The target is a TonB-dependent receptor from an unclassified Siphonobacter, possibly a single domain of it: MTIEGQLVTRQNQPISDATILIQSGPGAFAEVAALTDANGKFSLSGLNQPGDYQVLVTTTVQQKSFTVHVPATSQTFVL

The starting binder is a 122-residue nanobody: QVQLQESGGGSVQAGGSLKLSCAASGRTFGIKFMGWFRQAPGQDREFVATIILGTVTLYADSVKGRFTISRDNAKNTGYLQMNSLKPEDTAVYYCAADEGLSASDLRDYSYWGQGTQVTVSS

The predicted pose of the binder on its target:
Amino acid sequence: MTIEGQLVTRQNQPISDATILIQSGPGAFAEVAALTDANGKFSLSGLNQPGDYQVLVTTTVQQKSFTVHVPATSQTFVL
Amino acid sequence: QVQLQESGGGSVQAGGSLKLSCAASGRTFGIKFMGWFRQAPGQDREFVATIILGTVTLYADSVKGRFTISRDNAKNTGYLQMNSLKPEDTAVYYCAADEGLSASDLRDYSYWGQGTQVTVSS
């Protein structure tokens, strides 16, 4: 199972080189991470259980957590 | 091509400390992930810790509070400070590095060192 999405500002500008981690959720997932690409896109694969995940996004200036109910459609995270 | 060389392994009594180093050489521009893994005889390689963009750290539960990962970007060198060592920490420790994971798996790094032995006796 995978969480895919894009990280953008409130002005819909992509945010690159942000770190995407699983903060909490069902099952064993602590060994996954992603960085957003130049278009702000990311993909977290290797999730083995459906349920609610807390996804932690870290940039140079802030951290913010998002709740994702897996299986999910592509996400848009707004900072 | 990136090459990684571990150092700082050795033997220590339980409760002791060791500091491992991982020197990166070659085309080190763009390395964003630096991590440590370990493998005990007869077991699968186990994730220990990673440092992402030099600042964001992640640890395996078994080492949280005892191990500290860091990176000196100027020297292209990563470190693993290992405190309160236990016999269960006995393993070959591998440094790994990556520019960006093509999959999200923190065990799937592109560059690997040859390993350094850590032995913790009771």
């Amino acid at each position: 199972m995978t969480i895919e999405g894009q990280l953008v500002t409130r002005q819909n500008q992509p945010i690159s080189d942000a770190t995407i981690l699983i903060q909490s959720g069902p099952g064993a997932f602590a060994e996954v991470a992603a960085l957003t690409d130049a278009n702000g896109k990311f993909s977290l694969s290797g999730l083995n259980q459906p349920g609610d995940y807390q996804v932690l996004v870290t940039t140079t200036v802030q951290q913010k957590s998002f709740t994702v109910h897996v299986p999910a459609t592509s996400q848009t995270f707004v900072l | 091509q990136v090459q990684l060389q571990e150092s700082g392994g050795g033997s220590v009594q339980a409760g002791g400390s060791l500091k491992l180093s991982c020197a990166a050489s070659g085309r080190t521009f763009g390395i964003k992930f630096m991590g440590w893994f370990r493998q005990a005889p007869g077991q699968d390689r186990e994730f220990v810790a990673t440092i992402i963009l030099g600042t964001v750290t992640l640890y395996a539960d078994s080492v949280k509070g005892r191990f500290t990962i860091s990176r000196d970007n100027a020297k292209n060198t990563g470190y693993l400070q290992m405190n309160s060592l236990k016999p269960e920490d006995t393993a070959v420790y591998y440094c790994a590095a990556d520019e960006g994971l093509s999959a999200s798996d923190l065990r799937d790094y592109s560059y690997w060192g040859q390993g350094t032995q850590v032995t913790v006796s009771s």

Numbering is sequential along each chain and follows no antibody scheme. The site spans several target strands and adjoining loops. Binder K32, F33, I52 and L53 gather around target L35, with K32 also forming a salt bridge to target D17. Binder V56 rests on target T19 and T58, framework F47 meets target E31, and CDR3 reaches target E31–A33 and S43–S45.

All structures and outcomes here are computed, and none is confirmed by experiment.

## Variant 1

The changes are F33→L, L58→I, A103→V and S104→T. F33 lies against target L35, L58 grazes target L21 and A30, and A103 has no steady partner. S104 hydrogen-bonds to the target backbone at A33, S43 and S45.

Relative to the starting design, these changes make the predicted interaction much weaker. The variant cannot be placed reliably, so the cause is unresolved.

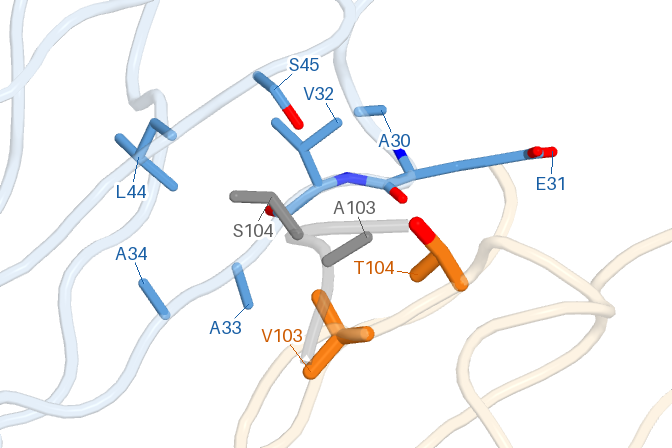
S104→T and A103→V are laid onto the earlier pose near target A30–A34, L44 and S45, with old side chains gray, new ones orange and target residues blue. Each close-up shows one of several predicted models, with close polar atoms joined by dashes; the discussion ignores those that don't recur across predictions.

## Variant 2

L101→R and L106→K put two positive charges into CDR3. L101 has no steady contact, while L106 lies along target E31–A33 and shares a backbone hydrogen bond with E31.

The pair is predicted to improve binding greatly and is carried forward. R101 forms a salt bridge with target D17, bonds to the backbone of target L35 and T36, and rests on D37, whereas K106 only brushes target E31. Binder K32 gives up its salt bridge, F33 moves from target L35 to A33, and binder L58 and S102 settle against target L21 and A34, respectively. The new anchoring at 101 plausibly outweighs the contacts lost, although neither change is tested alone.

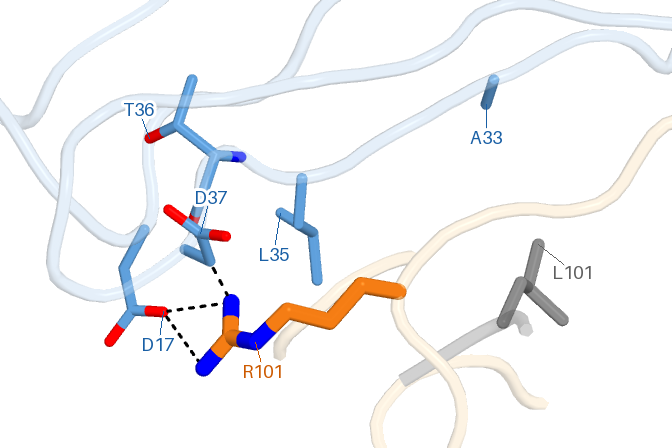
L101→R is shown with target D17, A33 and L35–D37.

## Variant 3

G100→A and A103→V enlarge two small CDR3 residues. G100 makes no lasting contact, and A103 pairs its backbone with that of target A33.

Predicted binding after these changes is much weaker, and no dependable pose emerges. The loop may need the backbone freedom of glycine at 100.

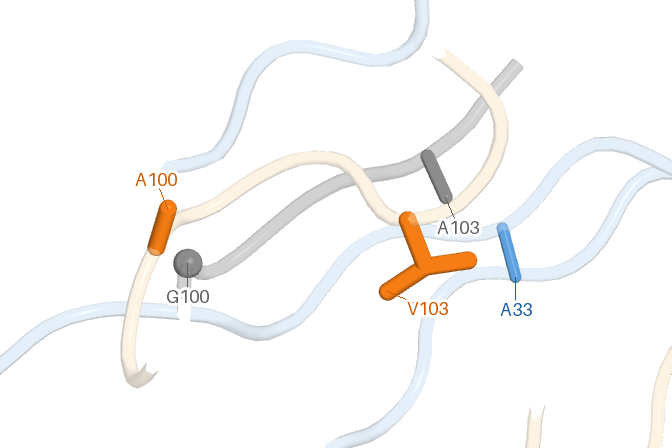
A103→V and G100→A are shown with target A33.

## Variant 4

S102→T and A103→P replace the residues that touch target A34 and hydrogen-bond to target A33, respectively.

Carrying both, the binder forms a modelled interaction far weaker than that of the best design so far. T102 only skims target A33, and P103 touches it without the hydrogen bond. Binder K32 regains its salt bridge, but F47 leaves target E31 and R101 loses its bond to target T36. Proline has no amide hydrogen and restricts the backbone, which may upset the pairing.

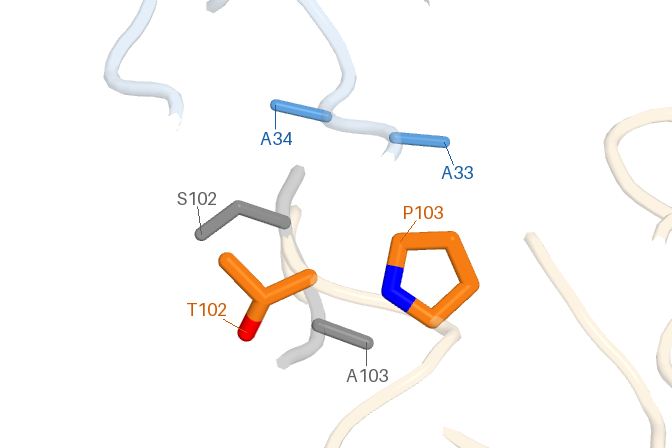
A103→P and S102→T are shown with target A33 and A34, the old binder laid onto the new pose.

## Variant 5

This variant combines I52→F, L58→R, R101→W and D105→S. I52 touches target T19 and L35, L58 touches target L21 and E31, R101 holds target D17 and L35–D37, and D105 grazes target E31.

The set appears to impair predicted binding severely, leaving no reliable pose. Three bulkier side chains may crowd the interface.

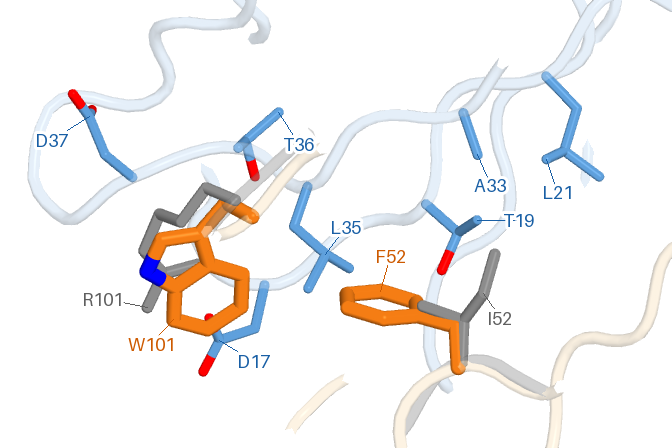
R101→W and I52→F are laid onto the earlier pose near target D17, T19, L21 and L35–D37.

## Variant 6

S102→R and D105→T alter a residue resting on target A34 and one brushing target E31.

With the binder so modified, its expected affinity falls sharply. R102 lies against target S43 instead, T105 grazes target A30, and binder F33 shifts from target A33 to L35. Arginine may be too long for the space beside A34.

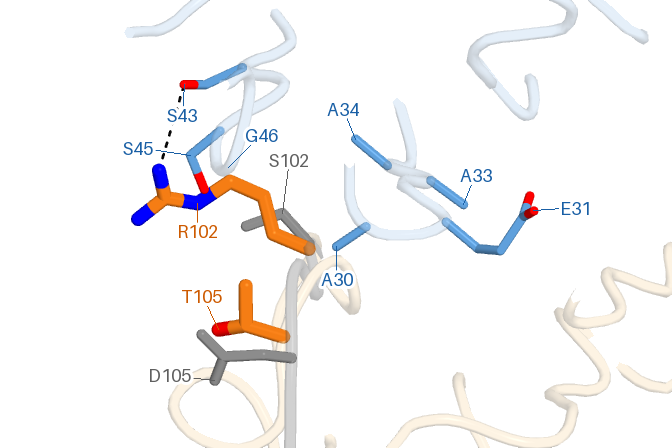
S102→R and D105→T are shown with target A30, E31, A34 and S43.

## Variant 7

K32→I and S102→T introduce branched side chains at contacts with target L35 and A34, respectively.

Relative to the best design so far, they make the computed interaction much weaker, and the pose becomes uncertain. A second loss involving T102 suggests little room for an extra methyl group, though I32 may contribute.

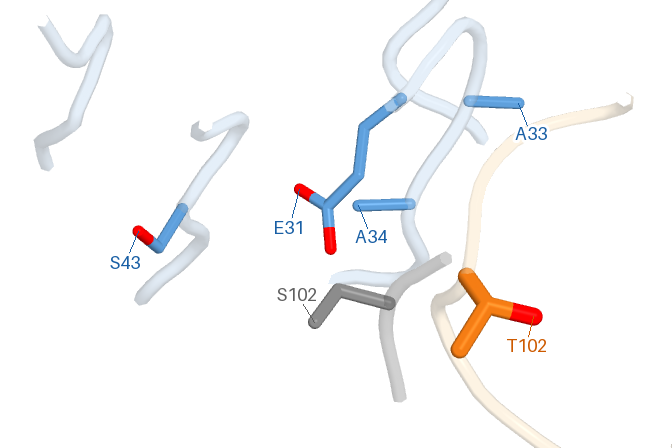
S102→T is shown with target E31, A33, A34 and S43.

## Variant 8

The changes are L53→Q and S104→N. L53 sits against target D17 and L35, while S104 now only skims target E31, V32, S45 and G46.

They are predicted to impair binding greatly. Q53 keeps the contact with target L35 and bonds to the D17 backbone, N104 bonds to target S45, and binder F33 trades target A33 for L35. The added hydrogen bonds may not repay the cost of stripping water from two amides.

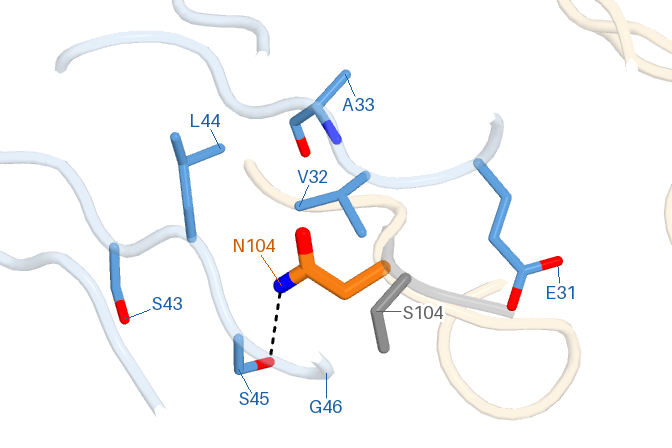
S104→N is shown with target E31–A33 and S43–G46.

## Variant 9

L58→V shortens a CDR2 side chain touching target L21 and E31, and S102→N enlarges the one on target A34.

Modelled binding afterward is much weaker. V58 reaches only target L21, and N102 leaves target A34 to bond with the S43 backbone. Either loss of packing could account for the decline.

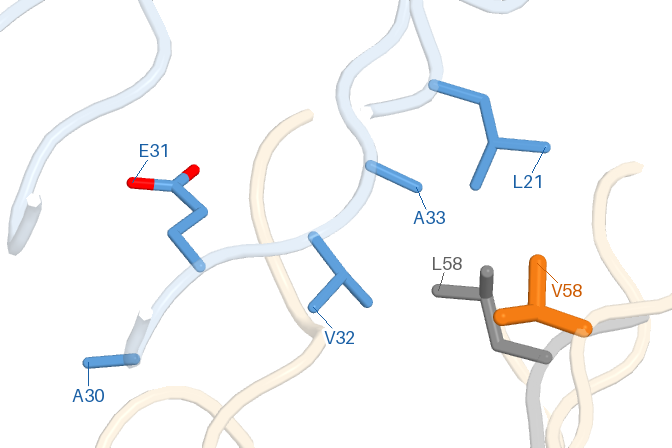
L58→V is shown with target L21 and A30–A33.

## Variant 10

I52→L and Y59→R both fall in CDR2, where I52 contacts target T19 and L35, and Y59 grazes target A30.

Carrying them, the binder has a far weaker predicted interaction than the best design so far, with no trustworthy pose. The shape of isoleucine may matter at 52, but the arginine could equally be responsible.

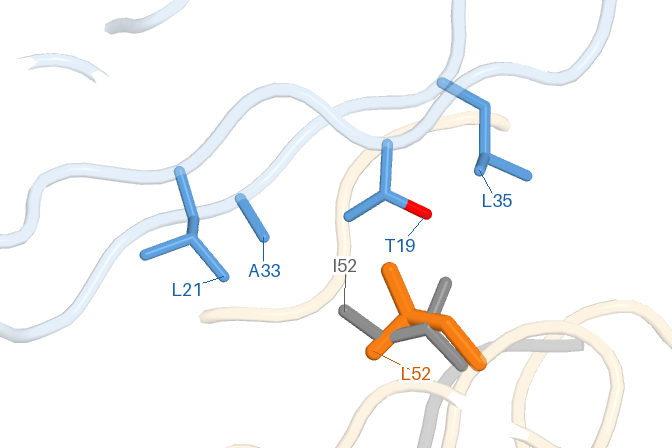
I52→L is shown with target T19, L21, A33 and L35.

## Variant 11

F33→N, Y59→F, S104→E and D105→G come together. F33 rests on target A33, while the other three only brush the target loops.

The combination appears to impair computed binding heavily, and its contacts cannot be assigned. Losing the aromatic ring at 33 or placing a glutamate near target E31 may be costly.

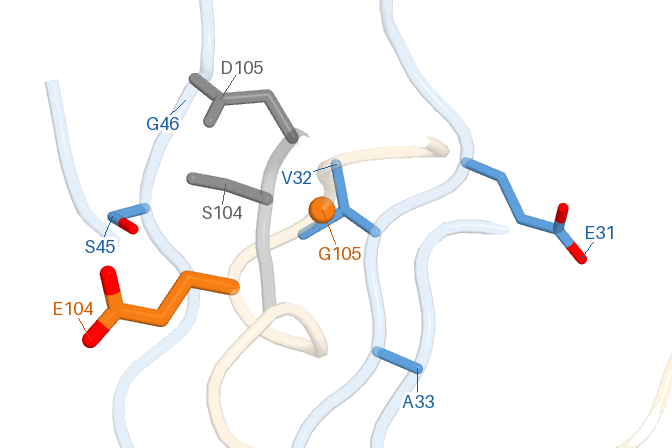
S104→E and D105→G are shown with target E31–A33, S45 and G46.

## Variant 12

A103→V and D105→S change the backbone partner of target A33 and a marginal neighbour of target E31.

Through these changes the predicted affinity rises, and both are kept. The two positions retain their contacts, and binder F33 now touches target L35 as well as A33. Valine may favor an extended backbone, and serine may relieve repulsion from E31. The tolerance of V103 here points toward G100→A as the likelier problem in variant 3.

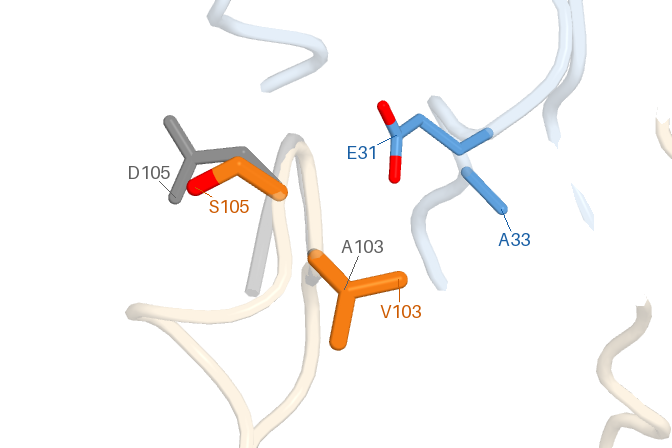
A103→V and D105→S are shown with target E31 and A33.

## Variant 13

R101→L and V103→A restore two starting residues. R101 engages target D17 and L35–D37, and V103 pairs with target A33.

Relative to the best design so far, the reversions make the modelled interaction weaker. The backbone bonds to target L35 and A33 survive, but L101 lacks the salt bridge to target D17 and the bond to T36. The loss of those polar contacts, of the valine, or of both may explain the result.

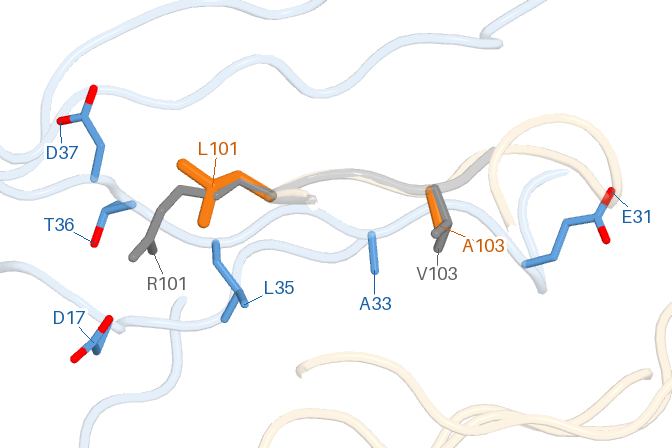
R101→L and V103→A are shown with target D17, A33 and L35–D37.

## Variant 14

The changes are F29→D, K32→R, L58→I and K106→Y. Binder F29 has no steady partner, K32 touches target L35, L58 touches target L21 and E31, and K106 grazes E31.

Together they are predicted to improve binding, and all four are carried forward. Each new residue repeats the pattern of its predecessor, so the contacts do not explain the gain.

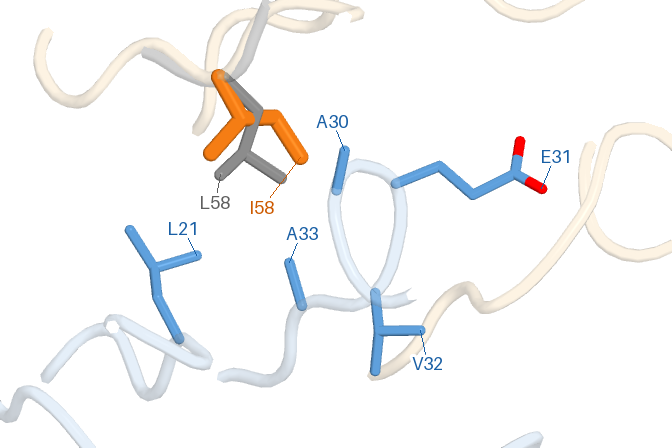
L58→I is shown with target L21 and A30–A33.

## Variant 15

S102→M and V103→F add bulk where CDR3 meets target A34 and A33.

Expected binding after the pair is much weaker. F103 keeps the backbone bond and adds contact with target E31 and V32, but M102 moves to target S43 and binder F33 loses target A33. As with arginine and asparagine, a larger residue at 102 seems not to fit beside target A34.

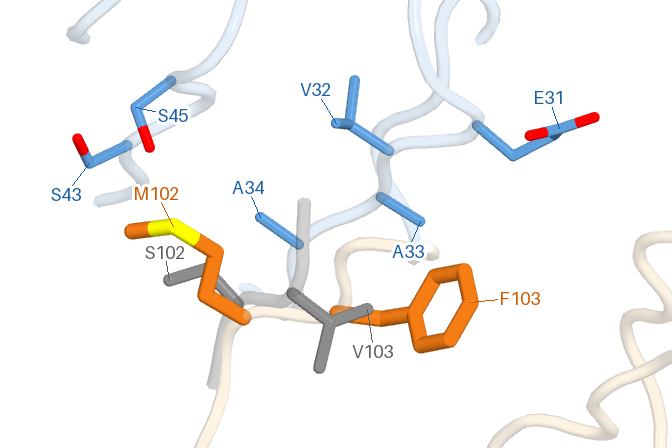
S102→M and V103→F are shown with target E31–A34, S43 and S45.

## Variant 16

This variant carries Y59→F, R101→F, S104→H and S105→K. R101 holds target D17 and L35–D37, while the others lightly touch the target loops.

The binder forms a computed interaction far weaker than that of the best design so far. F101 stays on target L35–D37 without the salt bridge or the T36 bond, H104 presses on target V32 and G46, and binder I52 loses target T19. Added bulk at 104 and 105 may nudge the binder out of place, though no single cause is isolated.

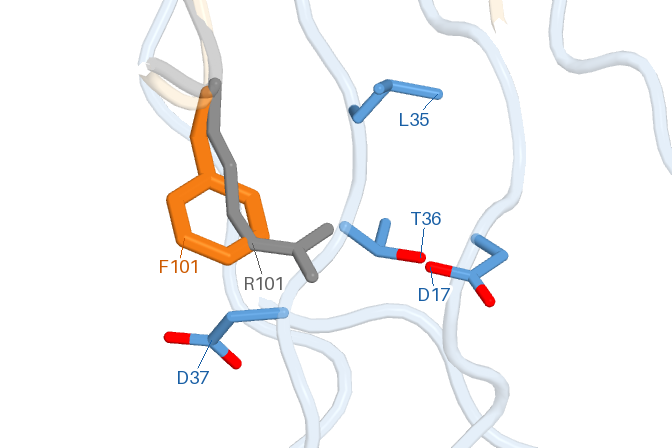
R101→F is shown with target D17 and L35–D37.

## Variant 17

R32→Y, F33→L, L53→T and R101→P replace residues from all three CDRs, each in contact with target L35.

They appear to impair predicted binding severely, and no reliable pose remains. Packing around L35 is probably disturbed, and proline may distort the backbone pairing at 101.

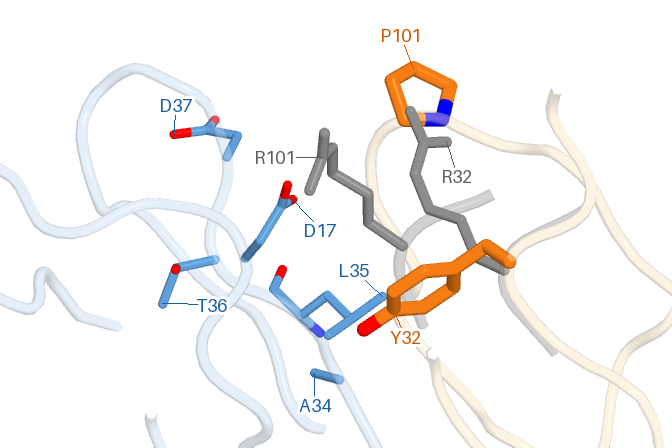
R101→P and R32→Y are laid onto the earlier pose near target D17 and A34–D37.

## Variant 18

F33→V shrinks a side chain lying on target A33 and L35, and S104→D adds charge where serine skims target E31, V32, S45 and G46.

With these changes the modelled affinity falls steeply, and the binder has no well-defined placement. Lost aromatic packing and repulsion from target E31 are both plausible, as in variant 11.

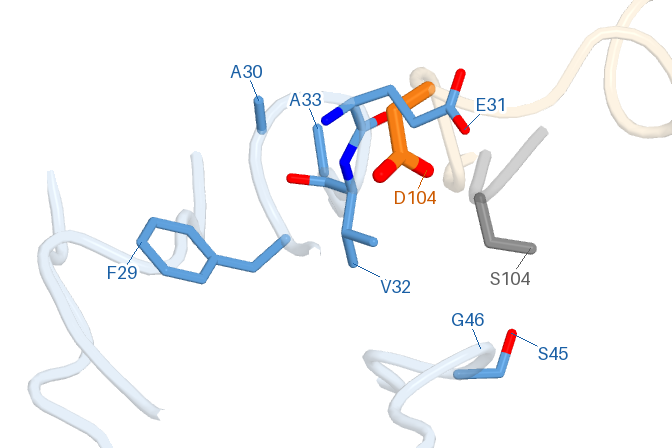
S104→D is laid onto the earlier pose near target F29–A33, S45 and G46.

## Variant 19

T55→V alters a CDR2 residue with no steady contact, and R101→Y replaces the partner of target D17 and L35–D37.

They leave the predicted interaction about as strong as that of the best design so far, and are not kept. Y101 retains the backbone bond to target L35 and the packing along L35–D37, without the salt bridge or the T36 bond. This suggests that the charge is dispensable, unless V55 compensates.

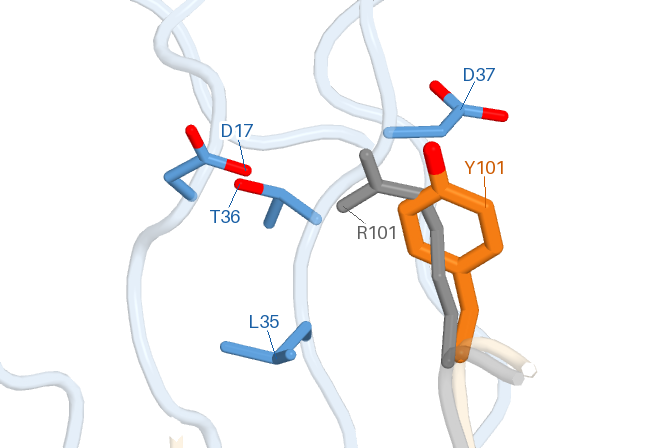
R101→Y is shown with target D17 and L35–D37.

## The resulting design

Variant 14 is the best overall, with a confidently modelled interface and much stronger predicted binding than the start. It carries F29→D, K32→R, L58→I, L101→R, A103→V, D105→S and L106→Y.

Its sequence is: QVQLQESGGGSVQAGGSLKLSCAASGRTDGIRFMGWFRQAPGQDREFVATIILGTVTIYADSVKGRFTISRDNAKNTGYLQMNSLKPEDTAVYYCAADEGRSVSSYRDYSYWGQGTQVTVSS

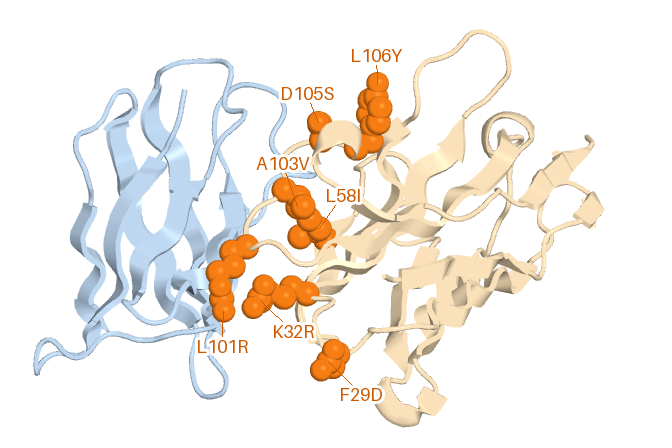
The whole complex is shown with the target pale blue, the binder pale orange and the side chains that differ from the start as orange spheres.

The predictions favor a CDR3 that pairs its backbone with target L35 and A33 through binder positions 101 and 103. Arginine at 101 adds a salt bridge to target D17, although tyrosine seems a workable alternative. A small serine at 102 and valine at 103 suit this stretch, with glycine at 100 and small, neutral residues at 104 and 105.

Around that loop, the predictions favor largely hydrophobic packing. Binder R32, F33, I52 and L53 surround target L35, binder V56 covers target T19 and T58, and binder F47 and I58 meet target E31, with I58 also on target L21.

Because the changes always come in groups, what to avoid is inferred rather than isolated. The predictions disfavor enlarging binder 102 or 104, putting an acid at 104 or proline at 101 or 103, removing the ring at 33, and replacing I52 or L53, even where the replacement gains a hydrogen bond.